Student: The target is DNA polymerase subunit beta from Spirosoma, possibly just one domain: MKTPTKPAINPAIEPIVREFKAALQDLYGDRLREVVLYGSYARGDYHDESDIDLMVVLNDERINTITEVFRLSDLTMNVILQYGKAISPLPVEARKYATSLMPVYQNARKEGFIL

The starting design is an 82-residue minibinder: QSQVEEYKRLFGEEMKSLAKQIEEAEENEEMSEEERRRRIRLLQFKMAVARKQQPKMIDFLKEEEEEEEEEEEEEEEEEEEQ

Modelled complex:
């Protein structure tokens, strides 16, 4: 029997991205709308040295991207060091994720996996 | 422009802070040699990852600023048509 299936998240990175999402939930609480895996790991054309690209979608109407990048930096580095994989989180507004025409947003919507 | 310059300034401060932490680890008499090596490798890796990510963040910030300017122009045109 063939079951229609979504492409699956690579099992080698799945514990990494789930741990990172859990830590983001603790850090952001209700501000965290969703975490989206995009880029080569979402497309399936990753290499051993590929970054794990994650979009951190926040419910706030407006954010200061720089503030959020530095807010999550220690958490990001702790996970990177624990697993030896480069994680590249990008904090963004839910409005931008939903509607922006920038390629990074279009690609995340088209090929991304909501974690 | 101002967000890009602010990001570059904070990035520079972070790199200086990491370099200082490496110097402190090299001089820490309370650490075993194994602990010192591990901490220095950790800090060097943080610097390497940050350097790799800086140009991507700069490009992203520039593109978002351009998009916001376009959205503001489009909203003004719609209001003028009303």
């Amino acid at each position: 029997m063939k079951t229609p299936t979504k492409p699956a998240i690579n099992p080698a990175i799945e514990p990494i991205v789930r741990e990172f999402k859990a830590a983001l939930q603790d850090l952001y609480g209700d501000r965290l709308r969703e975490v989206v895996l995009y880029g080569s790991y979402a497309r399936g054309d990753y290499h051993d040295e590929s970054d794990i690209d994650l979009m951190v979608v926040l419910n706030d109407e407006r954010i200061n991207t720089i503030t959020e990048v530095f807010r999550l930096s220690d958490l990001t580095m702790n996970v990177i060091l624990q697993y030896g994989k480069a994680i590249s989180p990008l904090p963004v507004e839910a409005r931008k994720y939903a509607t922006s025409l920038m390629p990074v947003y279009q690609n995340a919507r088209k090929e991304g996996f909501i974690l | 422009q101002s967000q890009v310059e602010e990001y570059k300034r904070l990035f520079g401060e972070e790199m200086k802070s990491l370099a200082k932490q490496i110097e402190e680890a090299e001089e820490n008499e309370e650490m075993s040699e194994e602990e010192r090596r591990r901490r220095i490798r950790l800090l060097q890796f943080k610097m390497a990852v940050a350097r790799k990510q800086q140009p991507k963040m700069i490009d992203f910030l520039k593109e978002e600023e351009e998009e916001e300017e376009e959205e503001e122009e489009e909203e003004e045109e719609e209001e003028e048509e009303q």

Where do they meet?

Tutor: The binder's first two helices cover a largely nonpolar surface that includes the target's Ile66, Phe70, Met77, Ile80, Leu81, Leu90 and Met102. Charged target residues Asp51, Asp53 and Lys96 border it. Every structure and outcome here is a computed prediction, with no experiment behind it. Each mutant is compared with the parent, the best binder so far.

Student: What happens with histidine in place of Lys52 and leucine in place of Phe60?

Tutor: The mutant is predicted to bind worse. In helix 2, Phe60 touches the target's Leu90, Met102, Val104 and Tyr105, while the smaller leucine reaches only Leu90. Histidine also reduces a salt bridge with the target's Asp51 to a hydrogen bond. Either loss could matter.

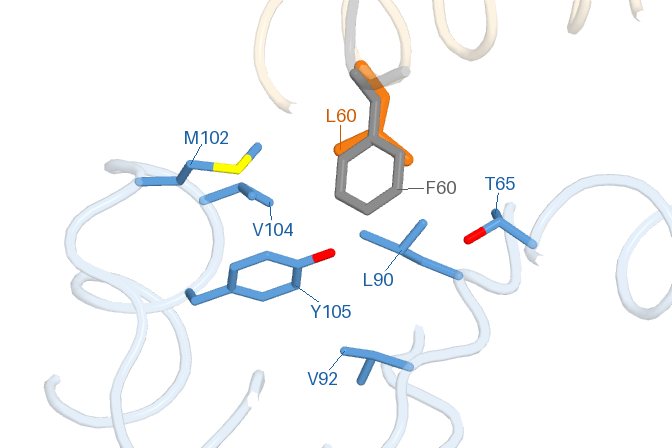
Leucine in place of Phe60 near target Leu90, Met102, Val104 and Tyr105, with the old side chain gray, the new orange and the target's residues blue. Dashes in these pictures mark polar contacts in a single prediction; only those that persist from model to model count as bonds in the text.

Student: And phenylalanine in place of Leu18, with glycine in place of Glu63?

Tutor: This one is predicted to bind better and becomes the parent. The contacts don't explain why: neither side chain at 18, in helix 1, holds the target steadily here, and glycine gives up most of Glu63's contact with the target's Met102.

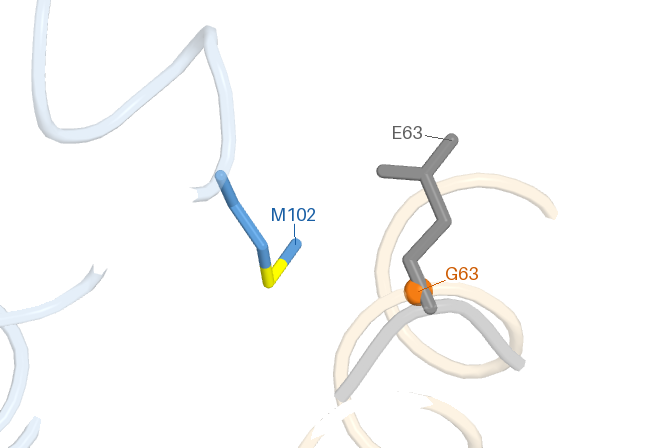
Glycine in place of Glu63, beside target Met102.

Student: What about isoleucine in place of Glu6 and lysine in place of Glu67?

Tutor: Predicted binding is about the same, so the parent stays. Isoleucine still rests on the target's Ile66. Lysine loses Glu67's salt bridge to the target's Lys96 and its hydrogen bonds to Ser100 and the Leu101 backbone, suggesting that those links are dispensable.

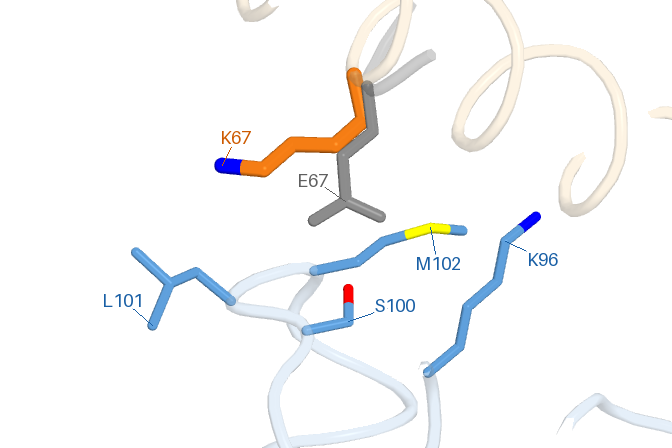
Lysine in place of Glu67, with target Lys96, Ser100, Leu101 and Met102.

Student: Lysine in place of Leu42 and glutamine in place of Phe45?

Tutor: Little changes in predicted binding. Both new helix 2 side chains still lie against the target's Leu81, though position 45 loses Ile80. This edge seems to accept polar residues with some hydrocarbon length.

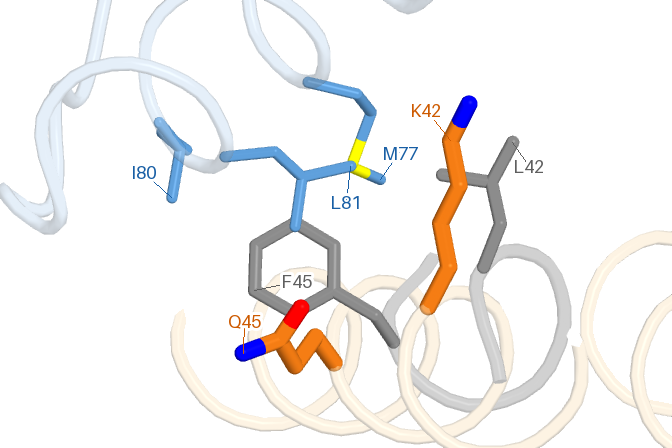
Lysine in place of Leu42 and glutamine in place of Phe45, near target Ile80 and Leu81.

Student: How about proline in place of Glu64 and methionine in place of Glu67?

Tutor: It is predicted to bind far worse, and no reliable placement on the target emerges. In the parent, both glutamates pair with the target's Lys96 and touch Met102. Since lysine was tolerated at 67, the likelier cause is proline, which lacks the backbone hydrogen that a helix needs.

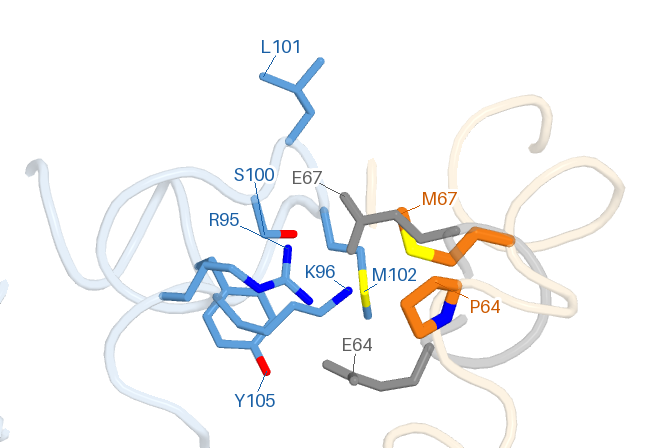
Proline in place of Glu64 and methionine in place of Glu67, overlaid on the parent's pose near target Lys96, Met102 and Tyr105.

Student: Arginine in place of Leu10 and glutamine in place of Met15?

Tutor: The pair is predicted to bind better, making this the new parent. Arginine lies against the target's Phe70 as leucine did, and position 15 has no lasting target contact either way. Arginine's long chain and flat, charged tip can suit an aromatic ring, but the two helix 1 changes can't be separated.

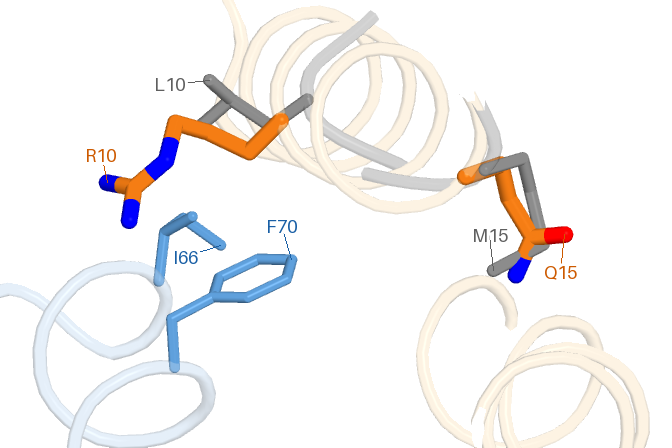
Arginine in place of Leu10 and glutamine in place of Met15, with target Ile66 and Phe70.

Student: What of glutamine in place of Leu61 and aspartate in place of Glu67?

Tutor: Predicted binding is far worse. Leu61 sits against the target's Thr65 and Ile66, which polar glutamine only grazes. The shorter aspartate loses Glu67's polar links, and the binder's Lys52 and Gln53 lose theirs too. Given the tolerance at 67, leucine's loss probably matters more.

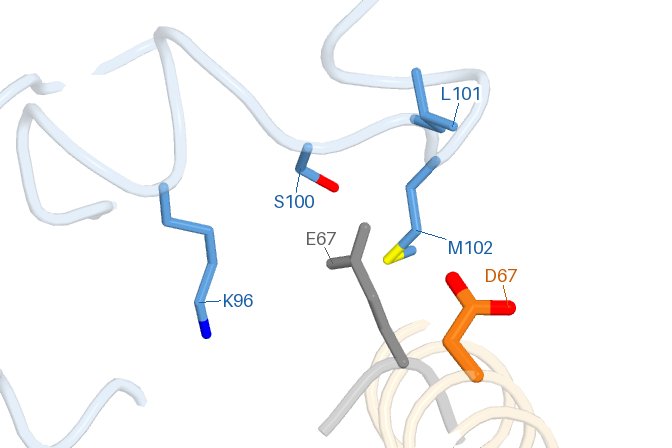
Aspartate in place of Glu67, near target Lys96, Ser100 and Met102.

Student: Serine in place of Phe11 and glutamine in place of Glu64?

Tutor: The prediction is about level with the parent. Position 11 only brushes the target's Phe70 either way. Glutamine exchanges Glu64's contacts with the target's Met102 and Tyr105 for a hydrogen bond to Thr65, so a charge at 64 looks optional.

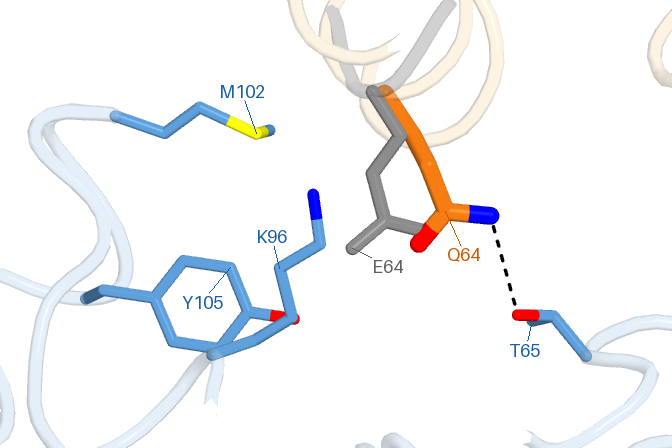
Glutamine in place of Glu64, with target Thr65, Met102 and Tyr105.

Student: And tyrosine in place of Leu42, with glutamine in place of Leu61?

Tutor: That mutant is predicted to bind far worse. Tyrosine gains contact with the target's Met77 and Leu81, but glutamine keeps only Ile66, and the binder's salt bridges from Lys52 to target Asp51 and from Lys56 to target Asp53 disappear. Both mutants carrying Gln61 fall sharply, which points to a need for nonpolar packing there.

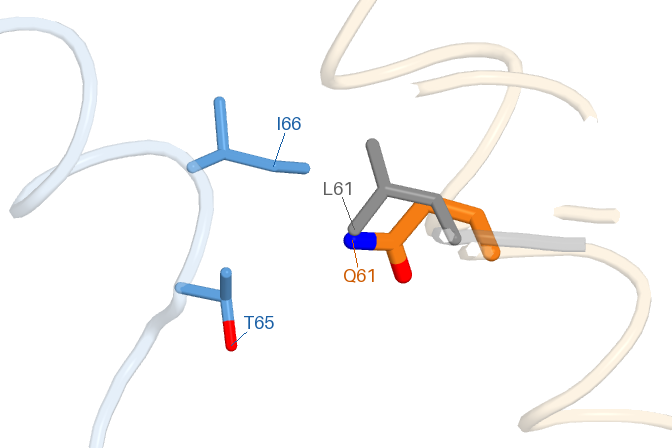
Glutamine in place of Leu61, beside target Thr65 and Ile66.

Student: Isoleucine in place of Arg10 and valine in place of Lys46?

Tutor: They are predicted to bind worse together. Isoleucine keeps the target's Phe70, and valine adds Ile80 to Lys46's contact with Met77, while neighboring contacts shift. The contacts offer no clear cause, though both side chains branch near the backbone, which helices tend to disfavor.

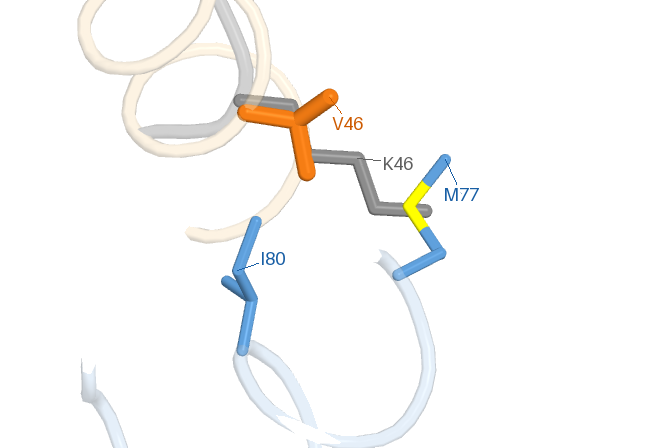
Valine in place of Lys46 near target Met77 and Ile80, with the parent overlaid on the new pose.

Student: Methionine in place of Gln3 and tyrosine in place of Phe18?

Tutor: Predicted binding hardly moves. Methionine settles onto the target's Ile66, which Gln3 only skims. Phe18 does rest on the target's Met77 in this parent, and tyrosine loosens that contact, so gain and loss may cancel.

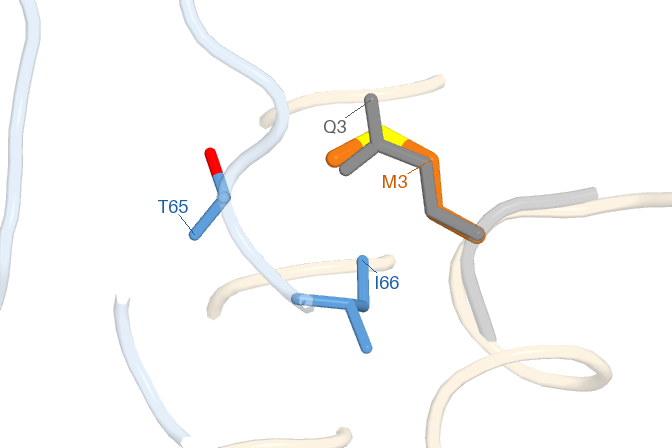
Methionine in place of Gln3, beside target Thr65 and Ile66.

Student: What about methionine in place of Glu6 and proline in place of Val49?

Tutor: This is predicted to bind far worse. Methionine scarcely reaches the target's Ile66, and proline keeps Val49's contact with Ile80 but loses Met77. The binder's Lys56, Met57 and Leu61 also lose contacts, consistent with proline distorting helix 2.

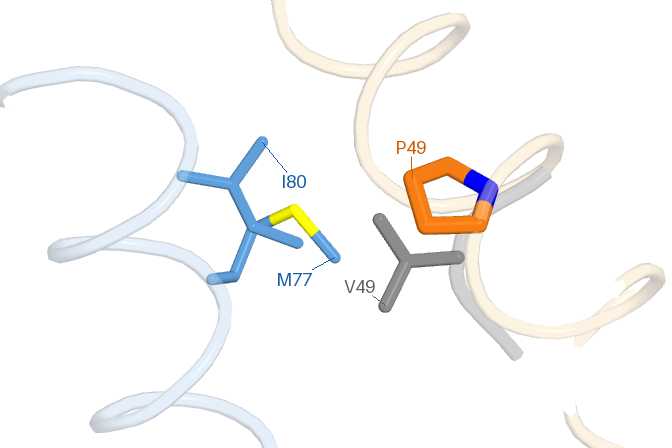
Proline in place of Val49, near target Met77 and Ile80.

Student: Arginine in place of Phe11 and histidine in place of Glu14?

Tutor: Binding is predicted to be worse. Both new side chains lie against the target's Phe70, but Glu14's hydrogen bond to the target's Ser73 goes, along with several helix 2 contacts. Closer contact at 11 apparently doesn't compensate.

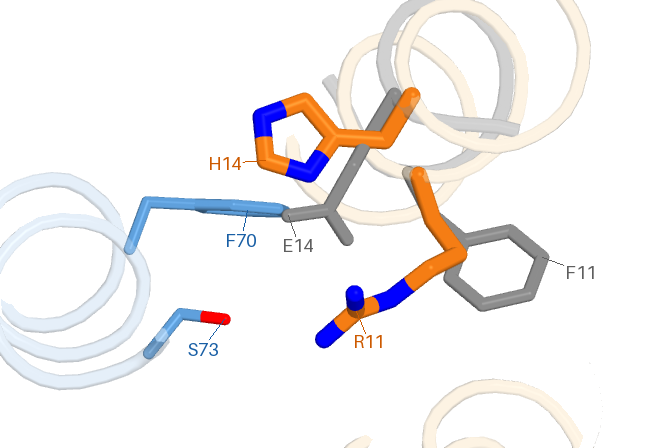
Arginine in place of Phe11 and histidine in place of Glu14, with target Phe70 and Ser73.

Student: Phenylalanine in place of Gln3 and arginine in place of Lys56?

Tutor: It is expected to bind about as well as the parent. Position 3 remains at the fringe of the target's Ile66. Arginine, also long and positive, preserves Lys56's salt bridges to the target's Asp51 and Asp53 and its hydrogen bond to Ser88.

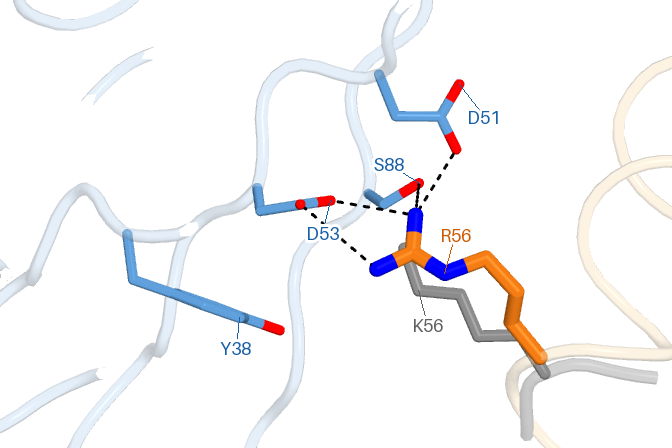
Arginine in place of Lys56, with target Asp51, Asp53 and Ser88.

Student: Tyrosine in place of Phe45 and isoleucine in place of Gln53?

Tutor: The mutant is predicted to bind worse. Tyrosine keeps the target's Ile80 and Leu81, but isoleucine's side chain cannot replace Gln53's hydrogen bond to the target's Ile87 backbone. That loss is the more plausible cause.

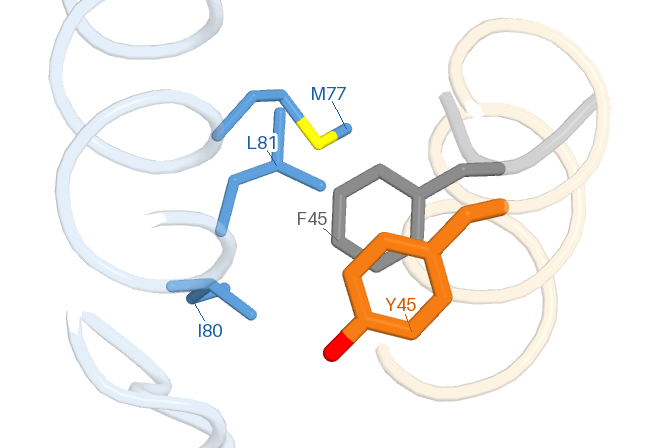
Tyrosine in place of Phe45, near target Ile80 and Leu81.

Student: Serine in place of Tyr7 and isoleucine in place of Arg10?

Tutor: Here predicted binding is worse. Tyr7 spans the target's Ile66 and Phe70, whereas little serine touches only Ile66. Isoleucine reaches both, yet helix 2 loses some packing. Both mutants carrying Ile10 decline, hinting that arginine suits this spot better, though each has a second change.

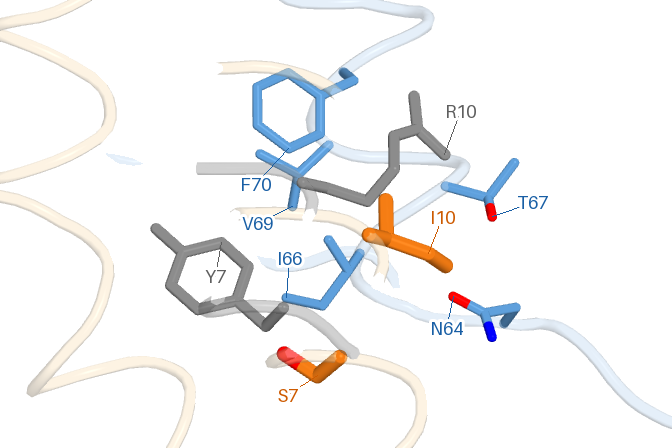
Serine in place of Tyr7 and isoleucine in place of Arg10, near target Ile66 and Phe70.

Student: And tyrosine in place of Lys56, with tryptophan in place of Leu61?

Tutor: It is predicted to bind worse. Uncharged tyrosine loses Lys56's links to the target's Asp51, Asp53 and Ser88. Tryptophan keeps the target's Thr65 and Ile66, adding a hydrogen bond to Thr65 and contact with Val69, but the binder's Met57 loses Val69. Missing charge, extra bulk or both may be responsible.

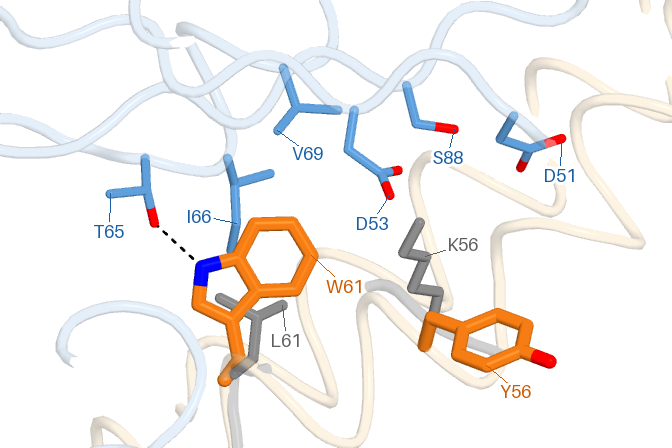
Tyrosine in place of Lys56 and tryptophan in place of Leu61, with target Asp51, Asp53, Thr65 and Ile66.

Student: Which design comes out best overall?

Tutor: The one carrying Arg10, Gln15, Phe18 and Gly63, which has a confidently modelled interface and is predicted to bind better than the start: QSQVEEYKRRFGEEQKSFAKQIEEAEENEEMSEEERRRRIRLLQFKMAVARKQQPKMIDFLKGEEEEEEEEEEEEEEEEEEQ

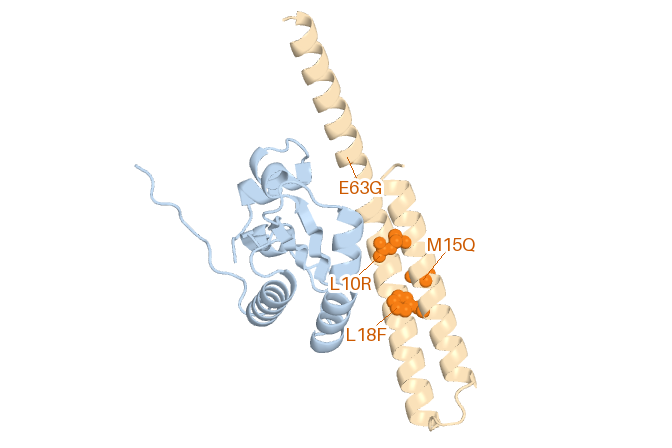
The final complex, with the target pale blue, the binder pale orange and side chains that differ from the start as orange spheres.

Student: So what does this target want from a binder?

Tutor: Because the changes come in pairs, each assignment is an inference. The predictions favor a nonpolar core on the binder's helix 2: Leu61 against target Thr65 and Ile66, a large ring at 60 against Leu90, Met102, Val104 and Tyr105, and Val49 against Met77 and Ile80.

Around it, they favor lysine or arginine at 56 for the target's aspartates, probably lysine at 52, and glutamine at 53 for the target's Ile87 backbone. On helix 1, they favor Tyr7, Arg10 and Glu14 around target Phe70, with Glu14 also bonding to Ser73. Binder positions 3, 42, 45 and 67 appear more forgiving.

They disfavor proline in helix 2, glutamine at 61, and trading away the polar side chains at 53 and 56 for more hydrophobic ones.